Mutations in a minibinder designed against a Ner winged helix-turn-helix protein

Target, the Ner winged helix-turn-helix DNA-binding domain-containing protein of Deltaproteobacteria bacterium RIFOXYD12_FULL_56_24 (possibly a single domain): MDNQKPPQKPAERRAWIKYRLELAGYNFAKLSREHGLYRTAAKIALDKPYPRMERAIAEKIGVPPEVIWPERYQPVKQNSKRRRHKQ

Starting binder, 77 residues: SLEELARQMQFIYKSGPGDEDELDDFIDFLSEQIPDAEAVNAIARHLEAVLEAESEEERERAFRRAMEALERYFEQQ

Predicted starting complex, target first:
């Protein structure tokens, strides 16, 4: 996984996500089925908030979901995800 | 609306999505109408079971479950 920042323009971001999943050996259908979901579930996550699939995508790409979709993960008070994210 | 989506699901059921691509297209349309991605997936899984059914009884049961999932979503609105 390289450190290239995900593009934030919608079409560019969709293409970037698809490309990064392909590098990891996945397409949207394969990732969706691996999680017991309908084959387009990962694709739907590109269009609307879907935290379950967002986490699955992020895990395969190796970039946190809040970095891929910052607009979906705006903190209410502070950017303190490290304490709740750390395991 | 519930009535419109139910009518379209009945059309898909009667016509039979001939393959996964036709079902995918309908699920994409459904996703445009229903903001809740988990609800869309629940309906989609039941419609997939319609496609995979090995008997008419099994197909009818799966479709009934798809319709129930759609109705549950709208009842929660």
């Amino acid at each position: 996984m390289d450190n290239q920042k995900p593009p934030q323009k919608p079409a560019e971001r969709r293409a970037w996500i698809k490309y990064r999943l392909e590098l990891a050996g996945y397409n949207f259908a394969k990732l969706s089925r691996e999680h017991g979901l309908y084959r387009t579930a990962a694709k739907i996550a590109l269009d609307k908030p879907y935290p379950r699939m967002e986490r699955a995508i992020a895990e395969k790409i190796g970039v946190p979901p809040e970095v891929i979709w910052p607009e979906r993960y705006q903190p209410v008070k502070q950017n303190s995800k490290r304490r709740r994210h750390k395991q | 609306s519930l009535e419109e989506l139910a009518r379209q699901m009945q059309f898909i059921y009667k016509s039979g999505p001939g393959d996964e691509d036709e079902l995918d297209d309908f699920i994409d349309f459904l996703s445009e109408q229903i903001p809740d991605a988990e609800a869309v997936n629940a309906i989609a899984r039941h419609l997939e079971a319609v496609l995979e059914a090995e008997s008419e009884e099994e197909r009818e049961r799966a479709f009934r479950r798809a319709m129930e999932a759609l109705e549950r979503y709208f009842e929660q609105q």

The target site comprised a loop from Gly36 to Thr40, which includes Leu37, Tyr38 and Arg39, and another made of Lys48, Pro49 and Tyr50. Helical residues Arg33, Ala41, Lys43, Ile44 and Arg52 completed this positively charged surface, which the binder met with helices 2 and 3 and the loop between them. All structures and binding effects were computed, and none was measured. Each design was made from the reference, the best binder up to that point, and compared with it. Mutations always refer to the binder.

Design 1 changed Ile27 to Phe and Glu32 to Leu. Ile27 had rested against target Tyr38, while Glu32 only grazed target Lys48. Computed binding fell sharply, and no reliable complex was obtained. A phenyl ring may have been too bulky beside Tyr38, although the two mutations were not separated.

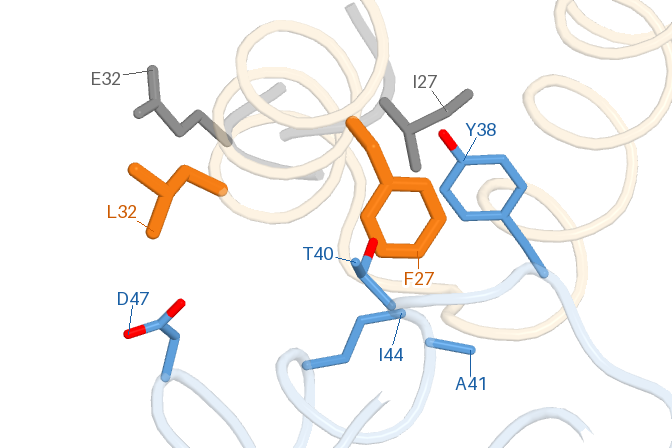
Ile27 to Phe and Glu32 to Leu near target Tyr38, Thr40 and Ile44, with old side chains gray, new ones orange and target residues blue. These views use one predicted model apiece and draw its polar contacts as dashes; a bond that most other predictions lack is treated as absent in the text.

Design 2 combined Asp24 to Trp, Ala37 to Phe and Glu48 to Leu. Asp24 had hydrogen-bonded to target Tyr38, formed a salt bridge with target Arg39 and touched target Thr40. Ala37 had lain against target Lys48 and Tyr50, and Glu48 against target Tyr38. The design came out far behind in the prediction, with its placement uncertain. Losing two acids and adding two large rings probably suited neither the charge nor the shape of the site.

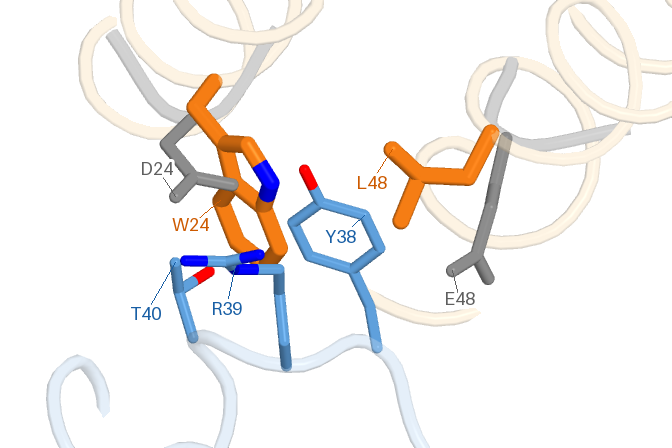
Asp24 to Trp and Glu48 to Leu, overlaid on the reference pose beside target Tyr38, Arg39 and Thr40.

In design 3, the mutations were Ile27 to Lys, Ala37 to Val and Glu38 to Leu. The first two sites had met target Tyr38 and the Lys48 loop, respectively, and Glu38 had touched target Tyr50 and paired with target Arg52. Computed binding went far down, leaving no dependable model. The added positive charge and lost acid plausibly worked against this basic surface.

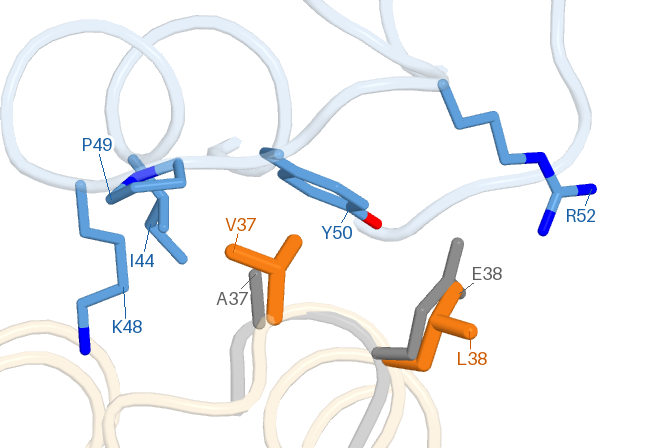
Ala37 to Val and Glu38 to Leu, overlaid on the reference pose beside target Lys48, Tyr50 and Arg52.

Design 4 made Ser31 to Gly and Ala37 to Gly. Ser31 had touched target Ile44 and hydrogen-bonded to target Lys48, which Ala37 also contacted. The prediction put it far behind and could not settle on a complex. Glycine removes side-chain contacts and tends to loosen helices, and either effect could have contributed.

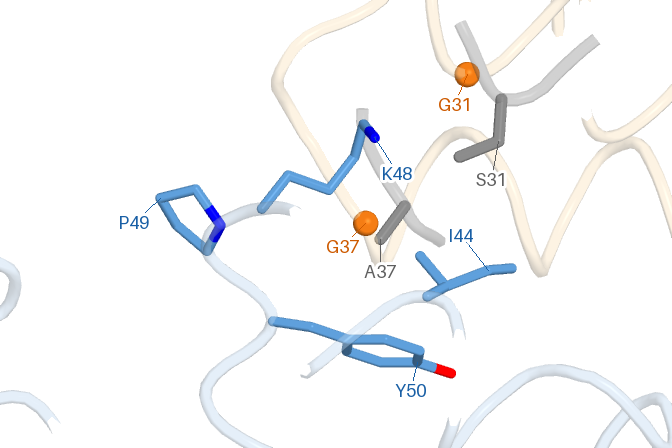
Ser31 to Gly and Ala37 to Gly, with target Ile44, Lys48, Pro49 and Tyr50.

Design 5 carried Glu20 to Arg, Glu32 to Leu and Glu38 to Tyr. Glu20 had formed salt bridges with target Arg33 and Arg39, and Glu38 with target Arg52, while Glu32 sat at the interface edge. A large drop in computed binding followed. The new contacts could not be trusted, but an arginine facing two target arginines would likely be repelled.

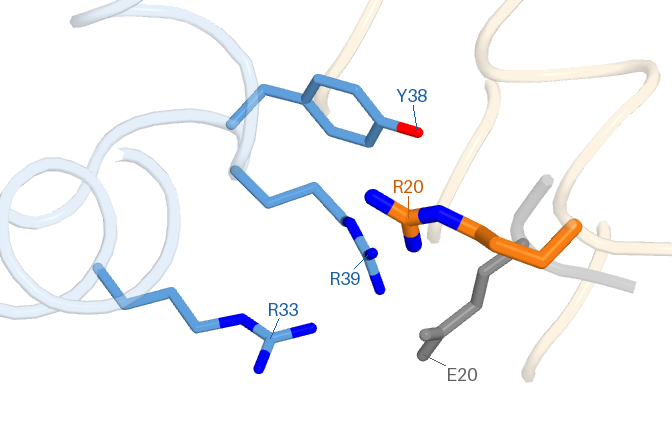
Glu20 to Arg, overlaid on the reference pose beside target Arg33, Tyr38 and Arg39.

Design 6 altered the binder's loop with Ile34 to Trp and Pro35 to His. Ile34 had made a backbone hydrogen bond to target Lys48, which Pro35 scarcely reached. This design finished far behind in the prediction, without a clear binding mode. The new residues may have reshaped the loop and displaced its backbone.

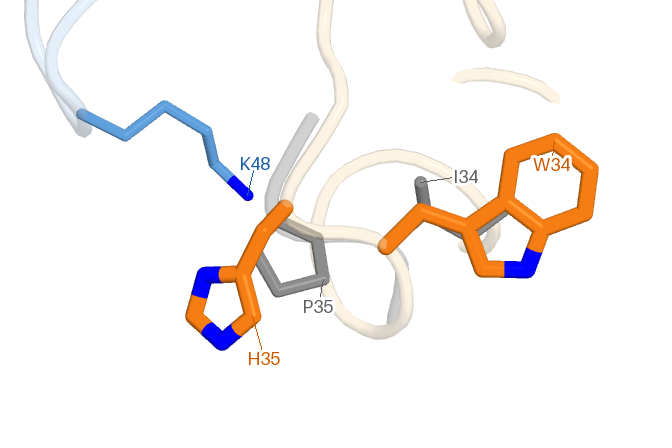
Ile34 to Trp and Pro35 to His beside target Lys48.

Design 7 joined Leu23 to Val with Ile34 to Lys and Pro35 to Phe. Leu23 had leaned on target Tyr38, and the loop pair had faced target Lys48. Computed binding declined steeply, and the complex was poorly defined. Valine may have been too short to reach Tyr38, and a lysine near Lys48 could have added repulsion.

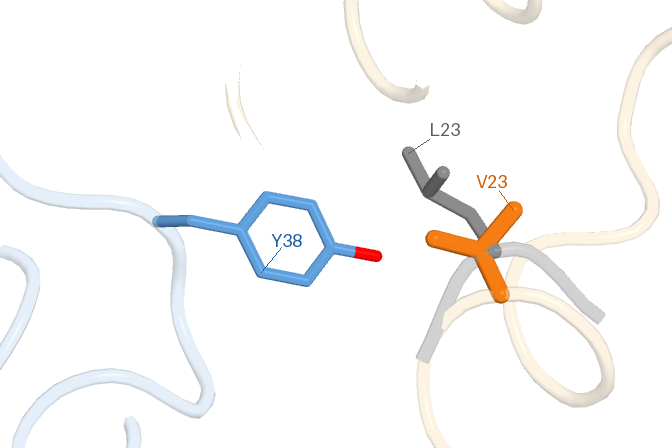
Leu23 to Val beside target Tyr38.

Design 8 introduced Glu22 to Leu, Leu30 to Met and Arg45 to Met. Only Arg45 had consistently met the target, touching its Leu37 and Tyr38 and hydrogen-bonding to the backbone of its Gly36. Computed binding went up, and this design became the reference. Met45 kept the packing without the hydrogen bond, while Leu22 and Met30 made no lasting target contact. An uncharged, flexible chain may suit this nonpolar patch on a basic surface, though the other two mutations could share the credit.

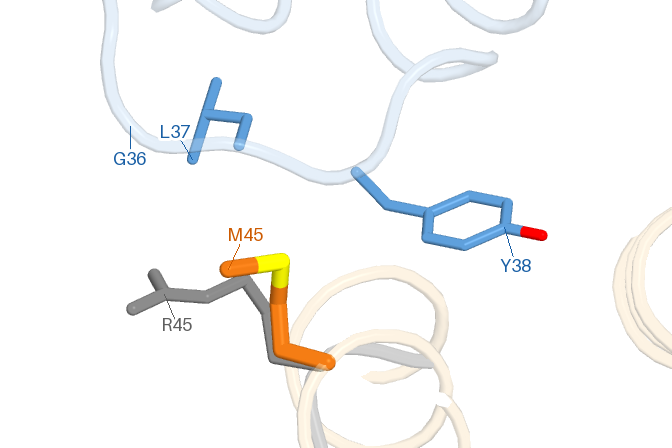
Arg45 to Met with target Gly36, Leu37 and Tyr38, the old binder overlaid on the new pose.

Design 9 changed Asp24 to Phe and Ser31 to Gln. The old residues had made polar bonds, Asp24 to target Tyr38 and Arg39 and Ser31 to target Lys48. It trailed far behind in the prediction and gave no credible complex. Phenylalanine cannot replace the bonds of a carboxylate, and glutamine may have been too long for the serine's place.

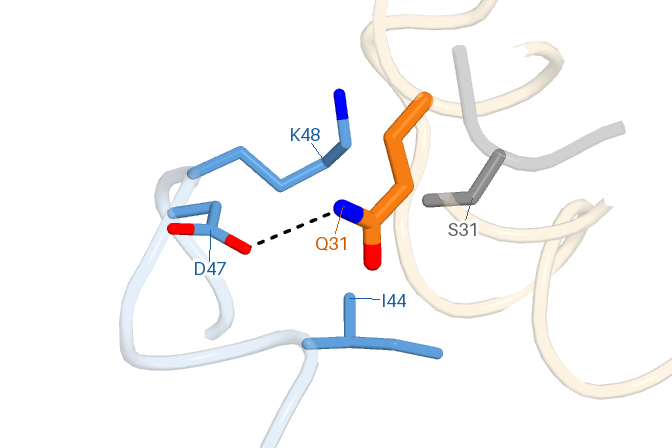
Ser31 to Gln near target Ile44, Asp47 and Lys48.

Design 10 paired Asp28 to Ser with Glu48 to Ala. In the reference, Asp28 had formed a salt bridge with target Lys43, and Glu48 had paired with target Arg33 and Arg39 while touching target Tyr38. Computed binding was essentially unchanged, so the reference stayed. Ser28 lost steady contact, and Ala48 kept only the packing against Tyr38. These salt bridges apparently added little, perhaps because water competed for them.

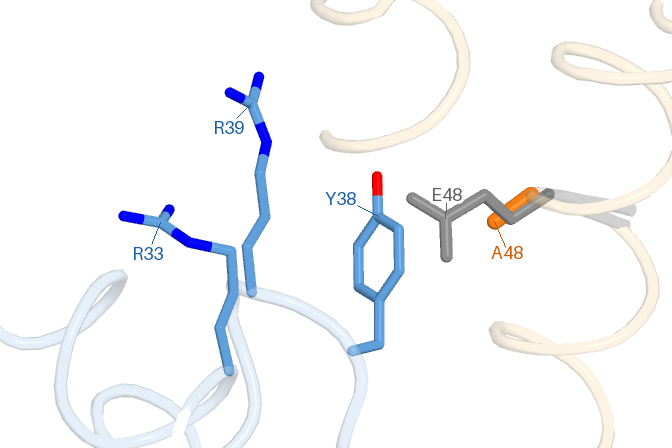
Glu48 to Ala with target Arg33, Tyr38 and Arg39.

Design 11 comprised Glu38 to Gln, Asn41 to Ser and Glu48 to Lys. Both glutamates had paired with target arginines, while Asn41 had touched target Leu37 and hydrogen-bonded to the backbone of target Tyr38. Computed binding went down. Gln38 made no steady contact, Ser41 bonded to target Tyr50 instead, and the binder's new Lys48 kept only its packing against target Tyr38. Elsewhere, binder Asp21, Asp24 and Val40 gained contacts with target Arg39, Tyr38 and Ile44, respectively, while binder Ile34 lost its bond to target Lys48. The interface seems to have shifted, with the gains failing to offset the losses.

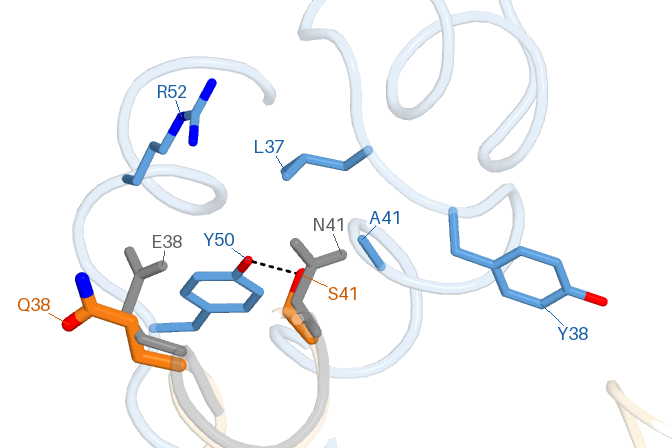
Asn41 to Ser and Glu38 to Gln near target Leu37, Tyr38, Tyr50 and Arg52.

Design 12 made Leu23 to Lys, Ser31 to Pro and Ile34 to Phe. Leu23 had contacted target Tyr38, and the other two had hydrogen-bonded to target Lys48. In the prediction it fell far behind, with no trustworthy placement. Proline could have distorted helix 2 as well as removing the serine hydroxyl.

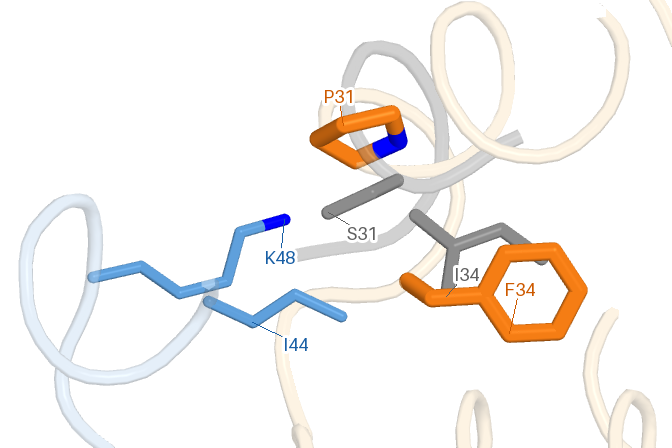
Ser31 to Pro and Ile34 to Phe, overlaid on the reference pose beside target Ile44 and Lys48.

Design 13 changed Leu2 to Arg and Ser15 to Ile in helix 1, where neither residue had regularly touched the target. It came out ahead in the prediction and became the reference. The new residues also lacked steady target contacts, so the interface does not explain the gain.

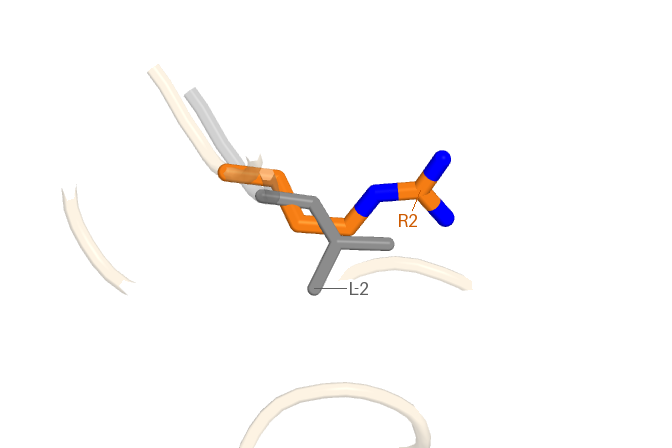
Leu2 to Arg, with no target residue near enough to be drawn.

Design 14 combined Asp25 to Ser, Ile27 to Val and Val40 to Ile. Asp25 had no regular target partner, Ile27 had met target Tyr38, and Val40 had brushed target Ile44. Computed binding rose, and all three mutations were carried forward. Ser25 remained off the interface, Val27 still met Tyr38, and Ile40 lay against target Lys48. Binder Glu48 also regained a salt bridge with target Arg39. Slightly less bulk at position 27 and slightly more at 40 may have seated the helices better.

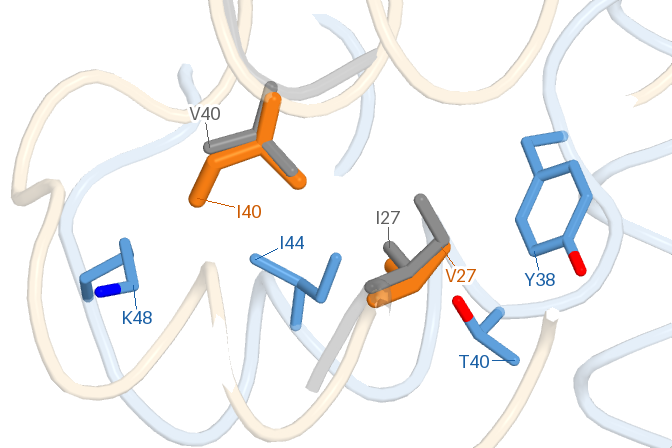
Ile27 to Val and Val40 to Ile with target Tyr38, Thr40, Ile44 and Lys48.

Design 15 carried Leu23 to Phe, Asp24 to Gln and Met45 to Ser. All three old residues had contacted target Tyr38, with Asp24 also engaging target Arg39 and Met45 target Leu37. Computed binding dropped heavily, and no convincing complex emerged. Disturbed packing around the tyrosine and loss of the aspartate's charge were plausible causes.

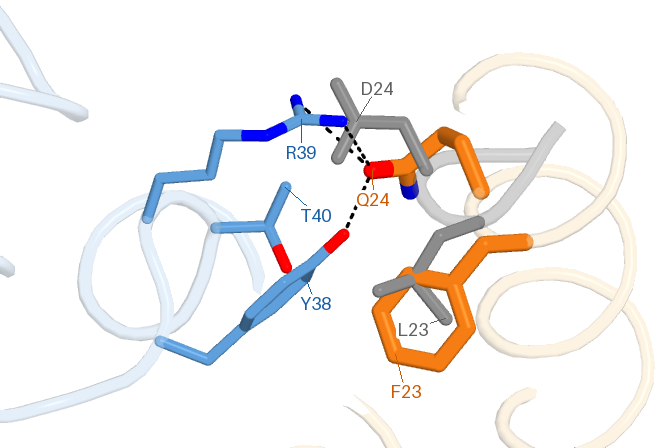
Asp24 to Gln and Leu23 to Phe near target Tyr38, Arg39 and Thr40.

Design 16 restored three starting residues through Leu22 to Glu, Val27 to Ile and Met45 to Arg. Leu22 had lain off the interface, Val27 against target Tyr38, and Met45 against target Leu37 and Tyr38. The prediction placed it far behind, with its contacts unresolved. This suggested that at least one of the reversed mutations mattered in this background, without showing which.

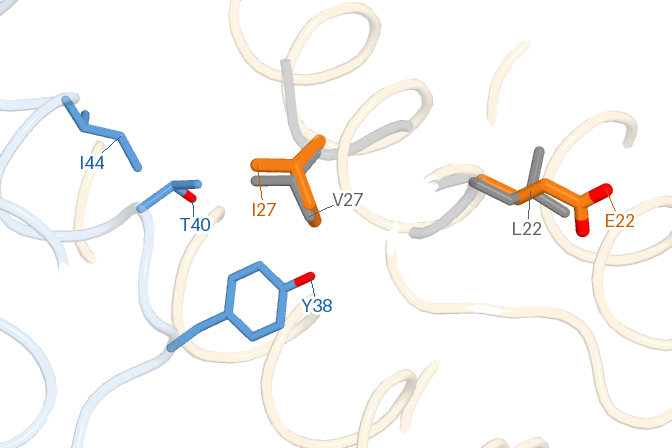
Val27 to Ile and Leu22 to Glu, with target Tyr38, Thr40 and Ile44.

Design 14 was the best overall, with a confidently modelled interface and computed binding far above the start. It held the mutations of designs 8, 13 and 14.

Final sequence: SREELARQMQFIYKIGPGDEDLLDSFVDFMSEQIPDAEAINAIAMHLEAVLEAESEEERERAFRRAMEALERYFEQQ

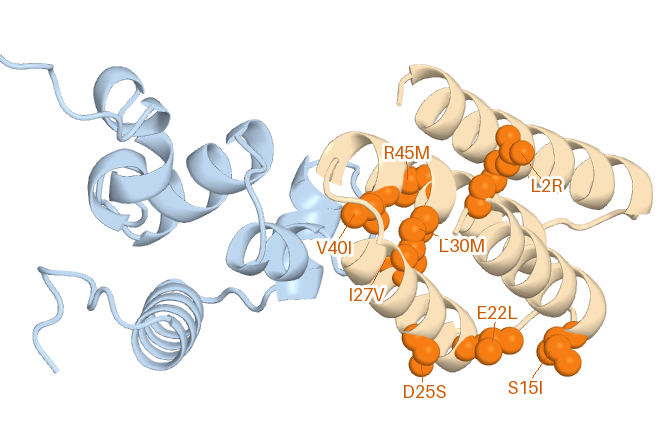
The whole final complex, with the target pale blue, the binder pale orange and side chains that differ from the start as orange spheres.

The predictions favored a binder that surrounds target Tyr38 with modest nonpolar side chains, here Leu23, Val27, Ala44 and Met45. Binder Asp24 added a short acid reaching both that tyrosine and target Arg39, and binder Asn41 an amide bonded to the tyrosine's backbone. Around target Lys48, the favored binder offered a small hydroxyl at Ser31, a loop backbone at Ile34, a compact Ala37 and an aliphatic Ile40, with its acidic Glu38 against target Tyr50 and Arg52. The salt bridges of binder Asp28 and Glu48 appeared dispensable.

Because mutations always came in groups, the preference at any one position remains an inference. With that limit, the predictions argued against removing the acids at binder positions 24 and 38, adding positive charge at the interface, placing glycine or proline in the contacting helices, and putting large aromatic rings at positions 23, 24, 27, 34 or 37.